Student: The target is a histidine kinase from Dyadobacter.

Target sequence: MEFIIIDDSVFDLFTQEKLLLKSGLASSVLTFSSAELAEEYLVQQSHEMPETVILLDLQMPGLNGFQFAEHYGLLPAGVRNRIRLFMISSTVDPNDFAEAESNPFIIRLLPKPLDLVLLRSLLQA

Starting minibinder: SSRPERLQAGAEDLLFRAADPVVDMRLSDDKDELKRLFRELKRLAAQAKAALGRARRAAGETPAFITSMKTFRKLMKAKRELAKRVQ

Co-folded model of the target and the binder:
Amino acid sequence: MEFIIIDDSVFDLFTQEKLLLKSGLASSVLTFSSAELAEEYLVQQSHEMPETVILLDLQMPGLNGFQFAEHYGLLPAGVRNRIRLFMISSTVDPNDFAEAESNPFIIRLLPKPLDLVLLRSLLQA
Amino acid sequence: SSRPERLQAGAEDLLFRAADPVVDMRLSDDKDELKRLFRELKRLAAQAKAALGRARRAAGETPAFITSMKTFRKLMKAKRELAKRVQ
Repeated sequence: MEFIIIDDSVFDLFTQEKLLLKSGLASSVLTFSSAELAEEYLVQQSHEMPETVILLDLQMPGLNGFQFAEHYGLLPAGVRNRIRLFMISSTVDPNDFAEAESNPFIIRLLPKPLDLVLLRSLLQA
Repeated sequence: SSRPERLQAGAEDLLFRAADPVVDMRLSDDKDELKRLFRELKRLAAQAKAALGRARRAAGETPAFITSMKTFRKLMKAKRELAKRVQ
């Protein structure tokens, strides 16, 4: 499974990448330190991209996670059909869960630190 | 590189090295291994704190230092959470 991590935290990018690779859940990981950089990458992709999981941090300067998810919805369906989009947050806020639930492109809002057992079960569904 | 730049790079290296026991603890269910890893995490976190202090005294609060302090706060949050697994 290929992963993309979008997070402005250097620590979280580094630890999540290592965690995904060492657990064997990811075969490869791309990291982006901002939503804008991730958007630049995604608009260049096609329906031939590999199946990819995106782990999207909620709280980022500039474009935040919900704003990224809105822009993500504007990508061609061929690209979106290759991607499973999860949002990740260090805070548990009922309003954030409700907003994530209302967005049809976000599969789930997950807490930090990443629960690999839960994530693996969600990817098998 | 200058002495202030070397001190900052040293602090950054310690912060990234401390991420290794964080990851390894999150992948382990072995209580003895968790205790060893947590001791290593504590040691590296203390060393990183001291190195950041030296970097700040040498060059002040540069943009690189500010980024490293954000990383350090994340490391300390992870350390507090992982402490619960070794009790």

Tutor: Every structure and outcome here comes from a computational prediction, and none is measured in an assay.

Student: What does L75K, in the binder's third helix, do?

Tutor: It is strongly disfavored by the calculation, so the starting design remains the running best. L75 rests against target F11, and with lysine the model finds no reliable arrangement of the complex. A charge is probably costly where a hydrocarbon side chain covers an aromatic ring.

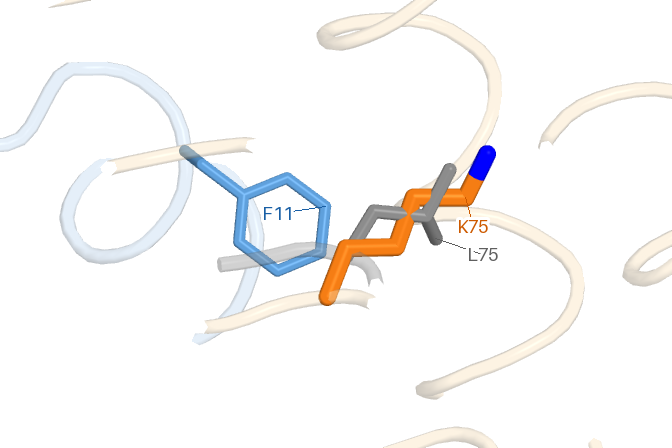
L75K beside target F11, with the old side chain gray, the new one orange and target residues blue. Only one of the repeated predictions is pictured each time, with dashes for its possible hydrogen bonds; the text follows the consensus of the predictions, so the two can differ.

Student: What about T67Y with L75E, both in that helix?

Tutor: This mutant is a poorer predicted binder. T67 only grazes target V10, whereas tyrosine lies against target D8 and S9. Glutamate keeps little of leucine's contact with target F11, and binder K74 stops packing against target F11 and D12. Charge at 75 again looks unwelcome, though the tyrosine may contribute.

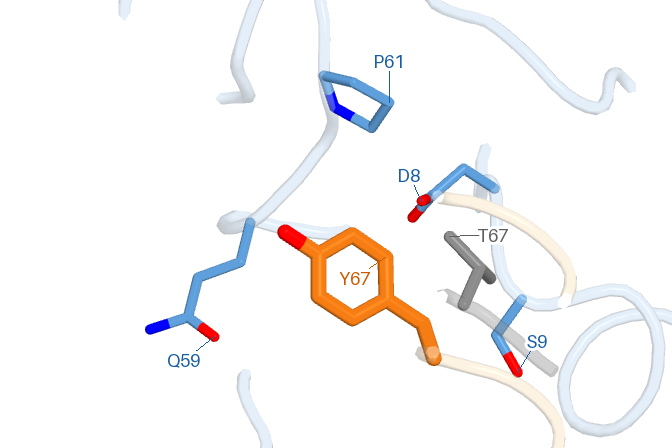
T67Y near target D8, S9, Q59 and P61, with the old binder laid onto the new pose.

Student: And D20N with L27V, in the first helix?

Tutor: Predicted affinity decreases. The salt bridge from D20 to target K18 becomes a hydrogen bond. L27 spans target L19, K22 and S23, but the shorter valine reaches only K22. Lost charge pairing, reduced packing or both could be responsible.

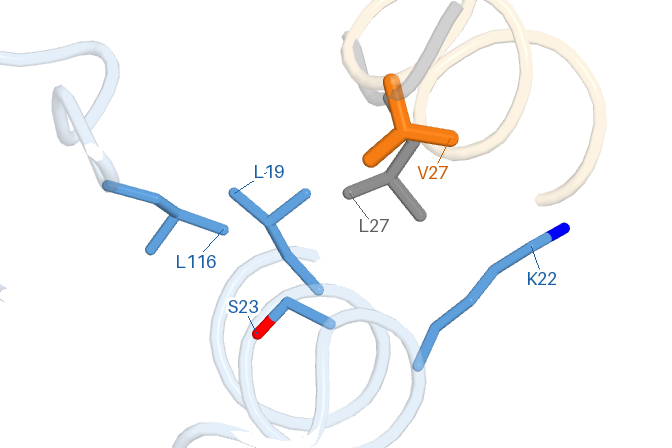
L27V with target L19, K22, S23 and L116.

Student: How do A11L and F16Y, also in the first helix, fare?

Tutor: The mutant is predicted to bind more tightly and becomes the running best. F16 lies against target V10 and F14; tyrosine keeps F14 and exchanges V10 for packing and a hydrogen bond with target K18. Binder A19 shifts from F14 to K18, while binder D20 adds packing on K18 and a salt bridge to target K22. Position 11 has no consistent target contact either way, but we cannot credit tyrosine alone.

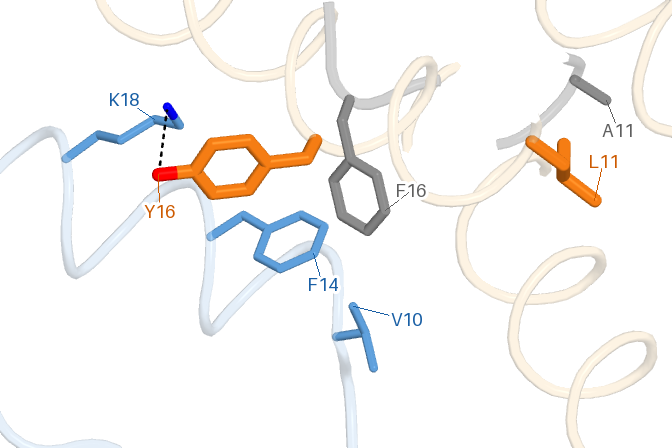
F16Y and A11L with target V10, F14 and K18.

Student: What happens with L27M plus K74Y, in the third helix?

Tutor: That pair is inferior by the score. Methionine keeps the contact with target L19 and adds K22. K74, however, hydrogen-bonds to target S9 and forms a salt bridge with target D12, and tyrosine retains only its packing against target F11. Losing those polar partners plausibly outweighs removing a positive charge near target K112.

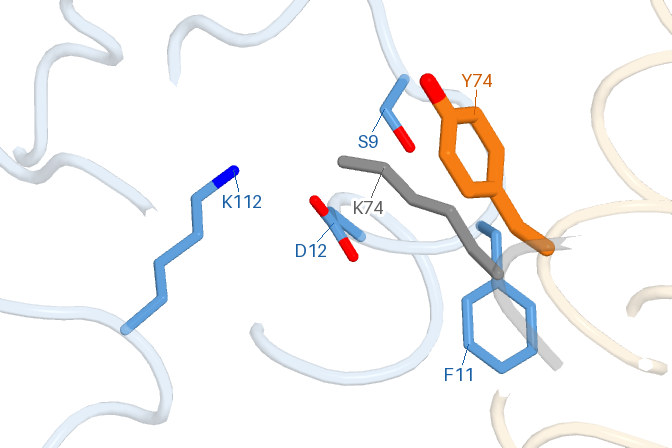
K74Y among target S9, F11, D12 and K112.

Student: D20E and V23L each add one carbon in the first helix. What follows?

Tutor: Predicted affinity decreases sharply. D20 pairs with target K18 and K22, and V23 nestles among target T15, K18 and L19. The mutant cannot be placed with confidence. This stretch may lack room for longer side chains, though the two effects are not separated.

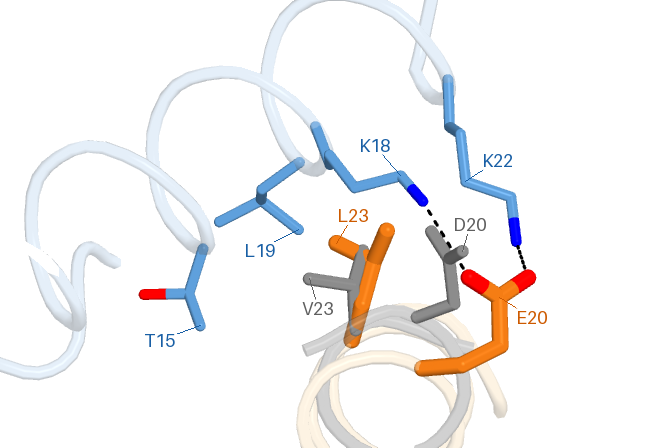
V23L and D20E with target T15, K18, L19 and K22.

Student: What does D20R do alone?

Tutor: It gives a much poorer predicted binder. The salt bridges to target K18 and K22 vanish, and arginine finds no lasting partner. Binder Y16 and A19 also lose their packing against K18. A positive side chain facing those lysines probably turns attraction into repulsion.

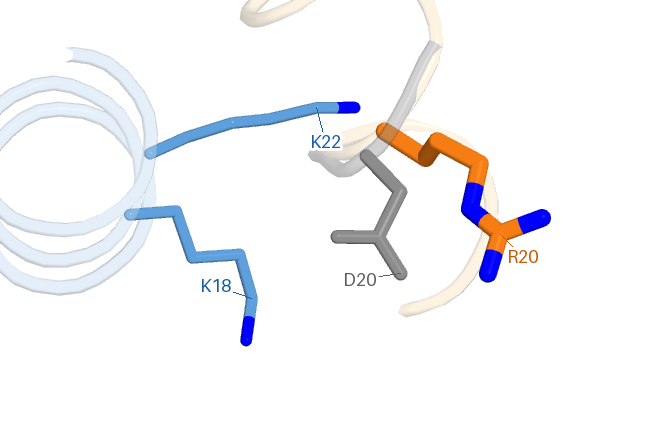
D20R with target K18 and K22.

Student: And D20S together with L75V?

Tutor: The mutant is predicted to bind far more weakly. Serine holds neither target K18 nor K22, and binder K74 loses its hydrogen bond to target S9. Valine still meets target F11. The missing negative charge is a likely cause, although the smaller side chain at 75 may also cost something.

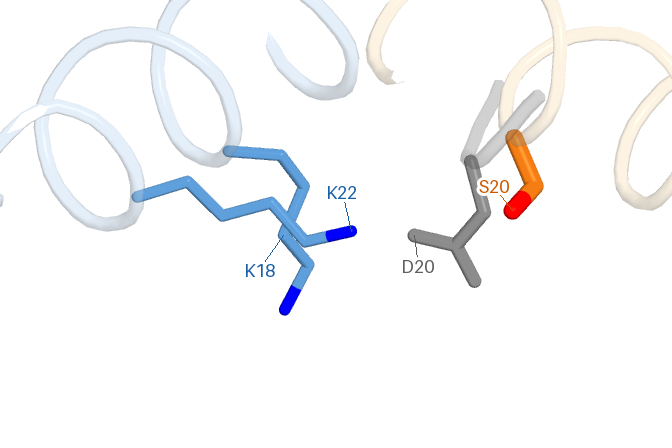
D20S with target K18 and K22.

Student: What about D24L, in the first helix, with K74F?

Tutor: The calculation strongly disfavors them. Leucine touches target K22 and phenylalanine touches target S9 and F11, but the salt bridges from D24 to target K22 and from K74 to target D12 are gone. Binder D20 loses its bridge to K22 too. Nonpolar contact seems a poor replacement for these charge pairs.

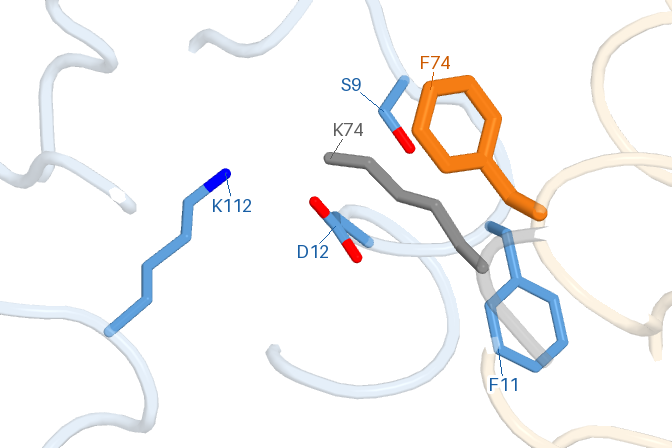
K74F among target S9, F11, D12 and K112.

Student: How does L15W with V22M, in the first helix, compare?

Tutor: Predicted affinity is essentially unchanged, so neither is kept. L15 just brushes target F14, while tryptophan reaches target F11, which position 22 contacts as either valine or methionine. Some packing appears elsewhere, but binder Y16, A19 and D20 lose theirs against target K18. The gains and losses may cancel.

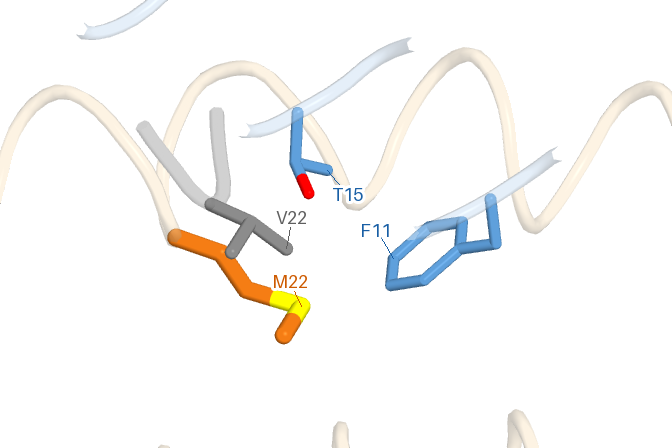
V22M with target F11 and T15.

Student: What comes of A19G, in the same helix?

Tutor: Predicted affinity increases, and G19 joins the running best. Alanine presses against target K18, whereas glycine only skims target F14, T15 and K18. Binder T71 gains contact with F14, although binder K74 loses its hydrogen bond to target S9. Glycine usually destabilizes a helix, but removing the methyl group may let the two surfaces settle together.

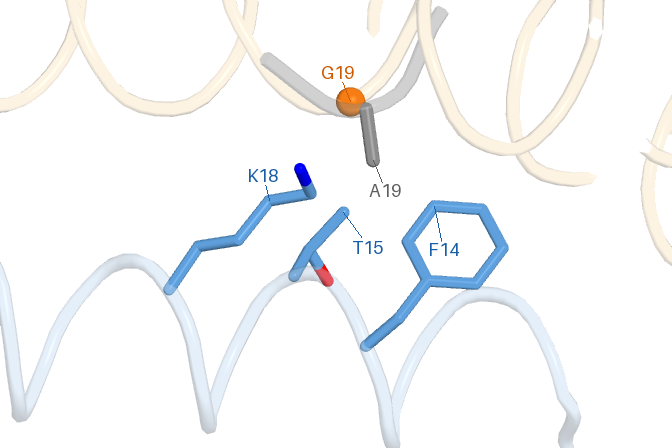
A19G facing target F14, T15 and K18.

Student: And T71V, in the third helix?

Tutor: It is about level by the score, and T71 stays. Valine adds target V10 to threonine's contacts with F11 and F14, and binder K74 regains its hydrogen bond to target S9. Meanwhile binder V22 loses F11. A side chain of similar size apparently rearranges contacts without a net benefit.

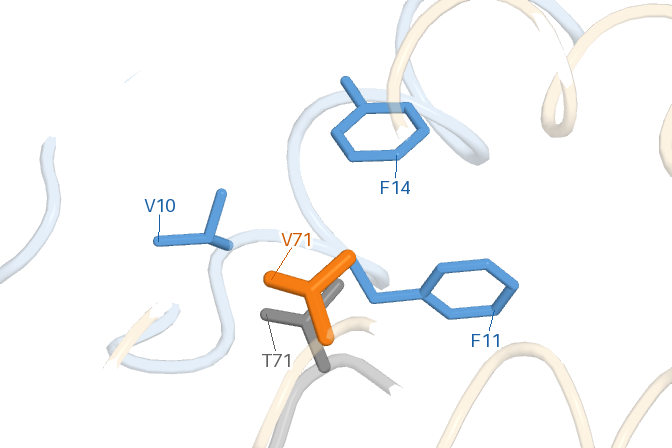
T71V with target V10, F11 and F14.

Student: What about V23M and R26K, in the first helix?

Tutor: This is a far poorer predicted binder. V23 fits against target T15, K18 and L19, and R26 lies on P113 in a target loop; the mutant has no dependable pose to compare. As with V23L, crowding at 23 is plausible, but both enlargements come with a second substitution.

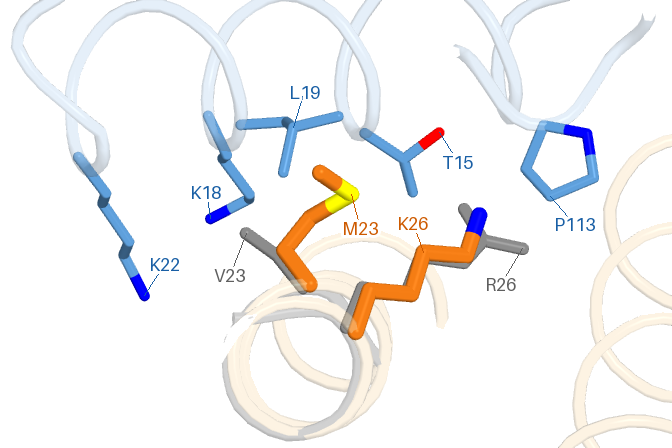
V23M and R26K, laid onto the earlier design's pose, with target T15, K18, L19, K22 and P113.

Student: Y16F restores the original residue and comes with T71F. What is the result?

Tutor: The pair is favored by the calculation and carried forward. F16 trades target K18 for V10 while keeping F14, and F71 covers target V10 and F11, where threonine meets F11 and F14. Binder L27 gains target S23, though binder D20 loses its bridge to target K22 and binder V22 loses F11. Two phenyl rings plausibly suit this hydrophobic patch, but neither substitution is isolated.

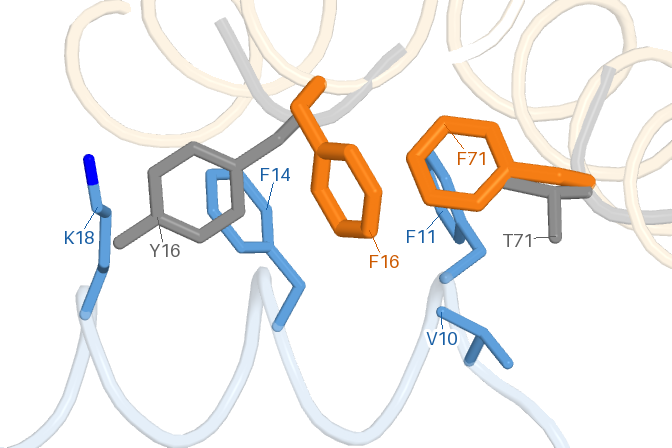
T71F and Y16F with target V10, F11, F14 and K18.

Student: What does A78D do in the third helix?

Tutor: Predicted affinity decreases steeply. Both alanine and aspartate touch target F11, so the contacts alone do not explain it. A reasonable inference is that a carboxylate against the ring gives up water without gaining a compensating partner.

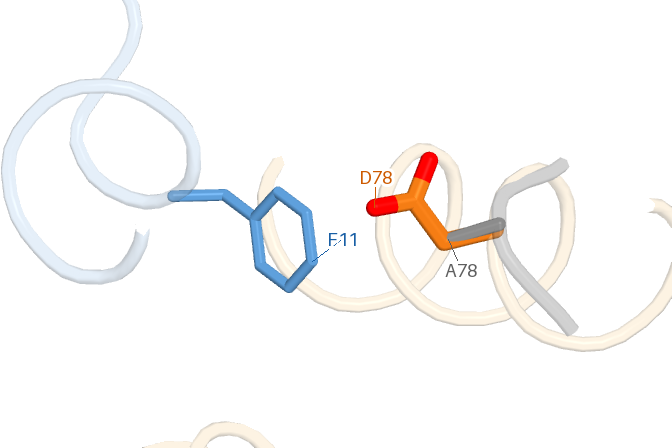
A78D beside target F11.

Student: How about F16I?

Tutor: This mutant is predicted to bind more weakly. Phenylalanine spans target V10 and F14, while isoleucine contacts only F14. Being hydrophobic seems insufficient here, and the size or flat face of an aromatic ring probably matters.

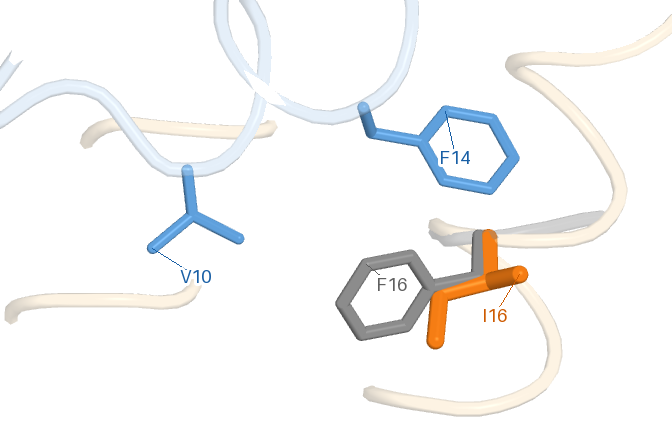
F16I with target V10 and F14.

Student: And P21V, in the first helix?

Tutor: It is superior by the score and enters the running best. Neither residue makes a persistent target contact, but neighboring binder D20 now also leans on target F14. Proline lacks the backbone hydrogen that a helix uses for bonding, so replacing it may give the helix a more suitable shape.

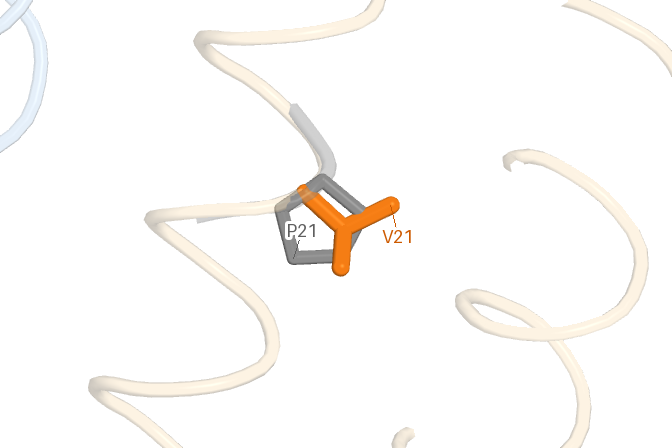
P21V, with no target residue close enough to be drawn.

Student: What happens with G19Q and L75V?

Tutor: Together they are heavily disfavored by the calculation. G19 lightly touches target F14 and T15, and L75 sits against target F11, but the mutant's placement is uncertain. Glutamine may be too large where even alanine is less favored than glycine. L75V appears in two much poorer mutants, never alone, so its share is unresolved.

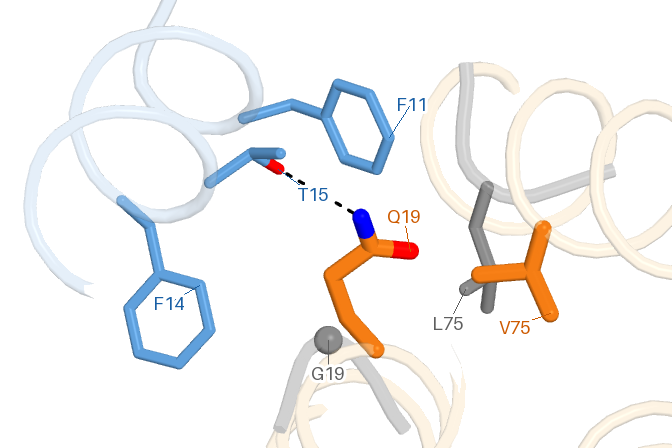
G19Q and L75V with target F11, F14 and T15.

Student: Which design is best overall?

Tutor: The one carrying A11L, A19G, P21V and T71F, with position 16 back to phenylalanine. It is a far better predicted binder than the start, and its interface is modelled with confidence.

Final sequence: SSRPERLQAGLEDLLFRAGDVVVDMRLSDDKDELKRLFRELKRLAAQAKAALGRARRAAGETPAFITSMKFFRKLMKAKRELAKRVQ

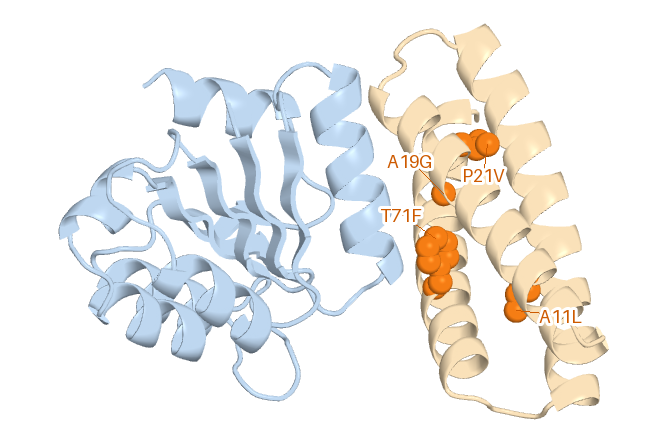
The whole final complex, with the target pale blue, the binder pale orange and side chains that differ from the start as orange spheres.

Student: So what does this target want from a binder?

Tutor: The predictions favor nonpolar cover over target V10, F11 and F14. The binder supplies it with aromatic rings at 16 and 71, leucine at 75 and alanine at 78, while T67 also touches V10. Farther along, compact V23 and longer L27 pack around target L19, and binder R26 rests on target P113.

They also favor complementary charges beside that patch: binder D20 and D24 facing target K18 and K22, and binder K74 facing target D12. In the first helix, glycine is preferred to alanine at 19, and valine to proline at 21.

They argue against a charge at binder position 75, aspartate at 78, arginine at 20 and isoleucine at 16. With less certainty, because those substitutions come in pairs, they also discourage bulkier side chains at 19 or 23 and neutral replacements for the salt-bridging residues.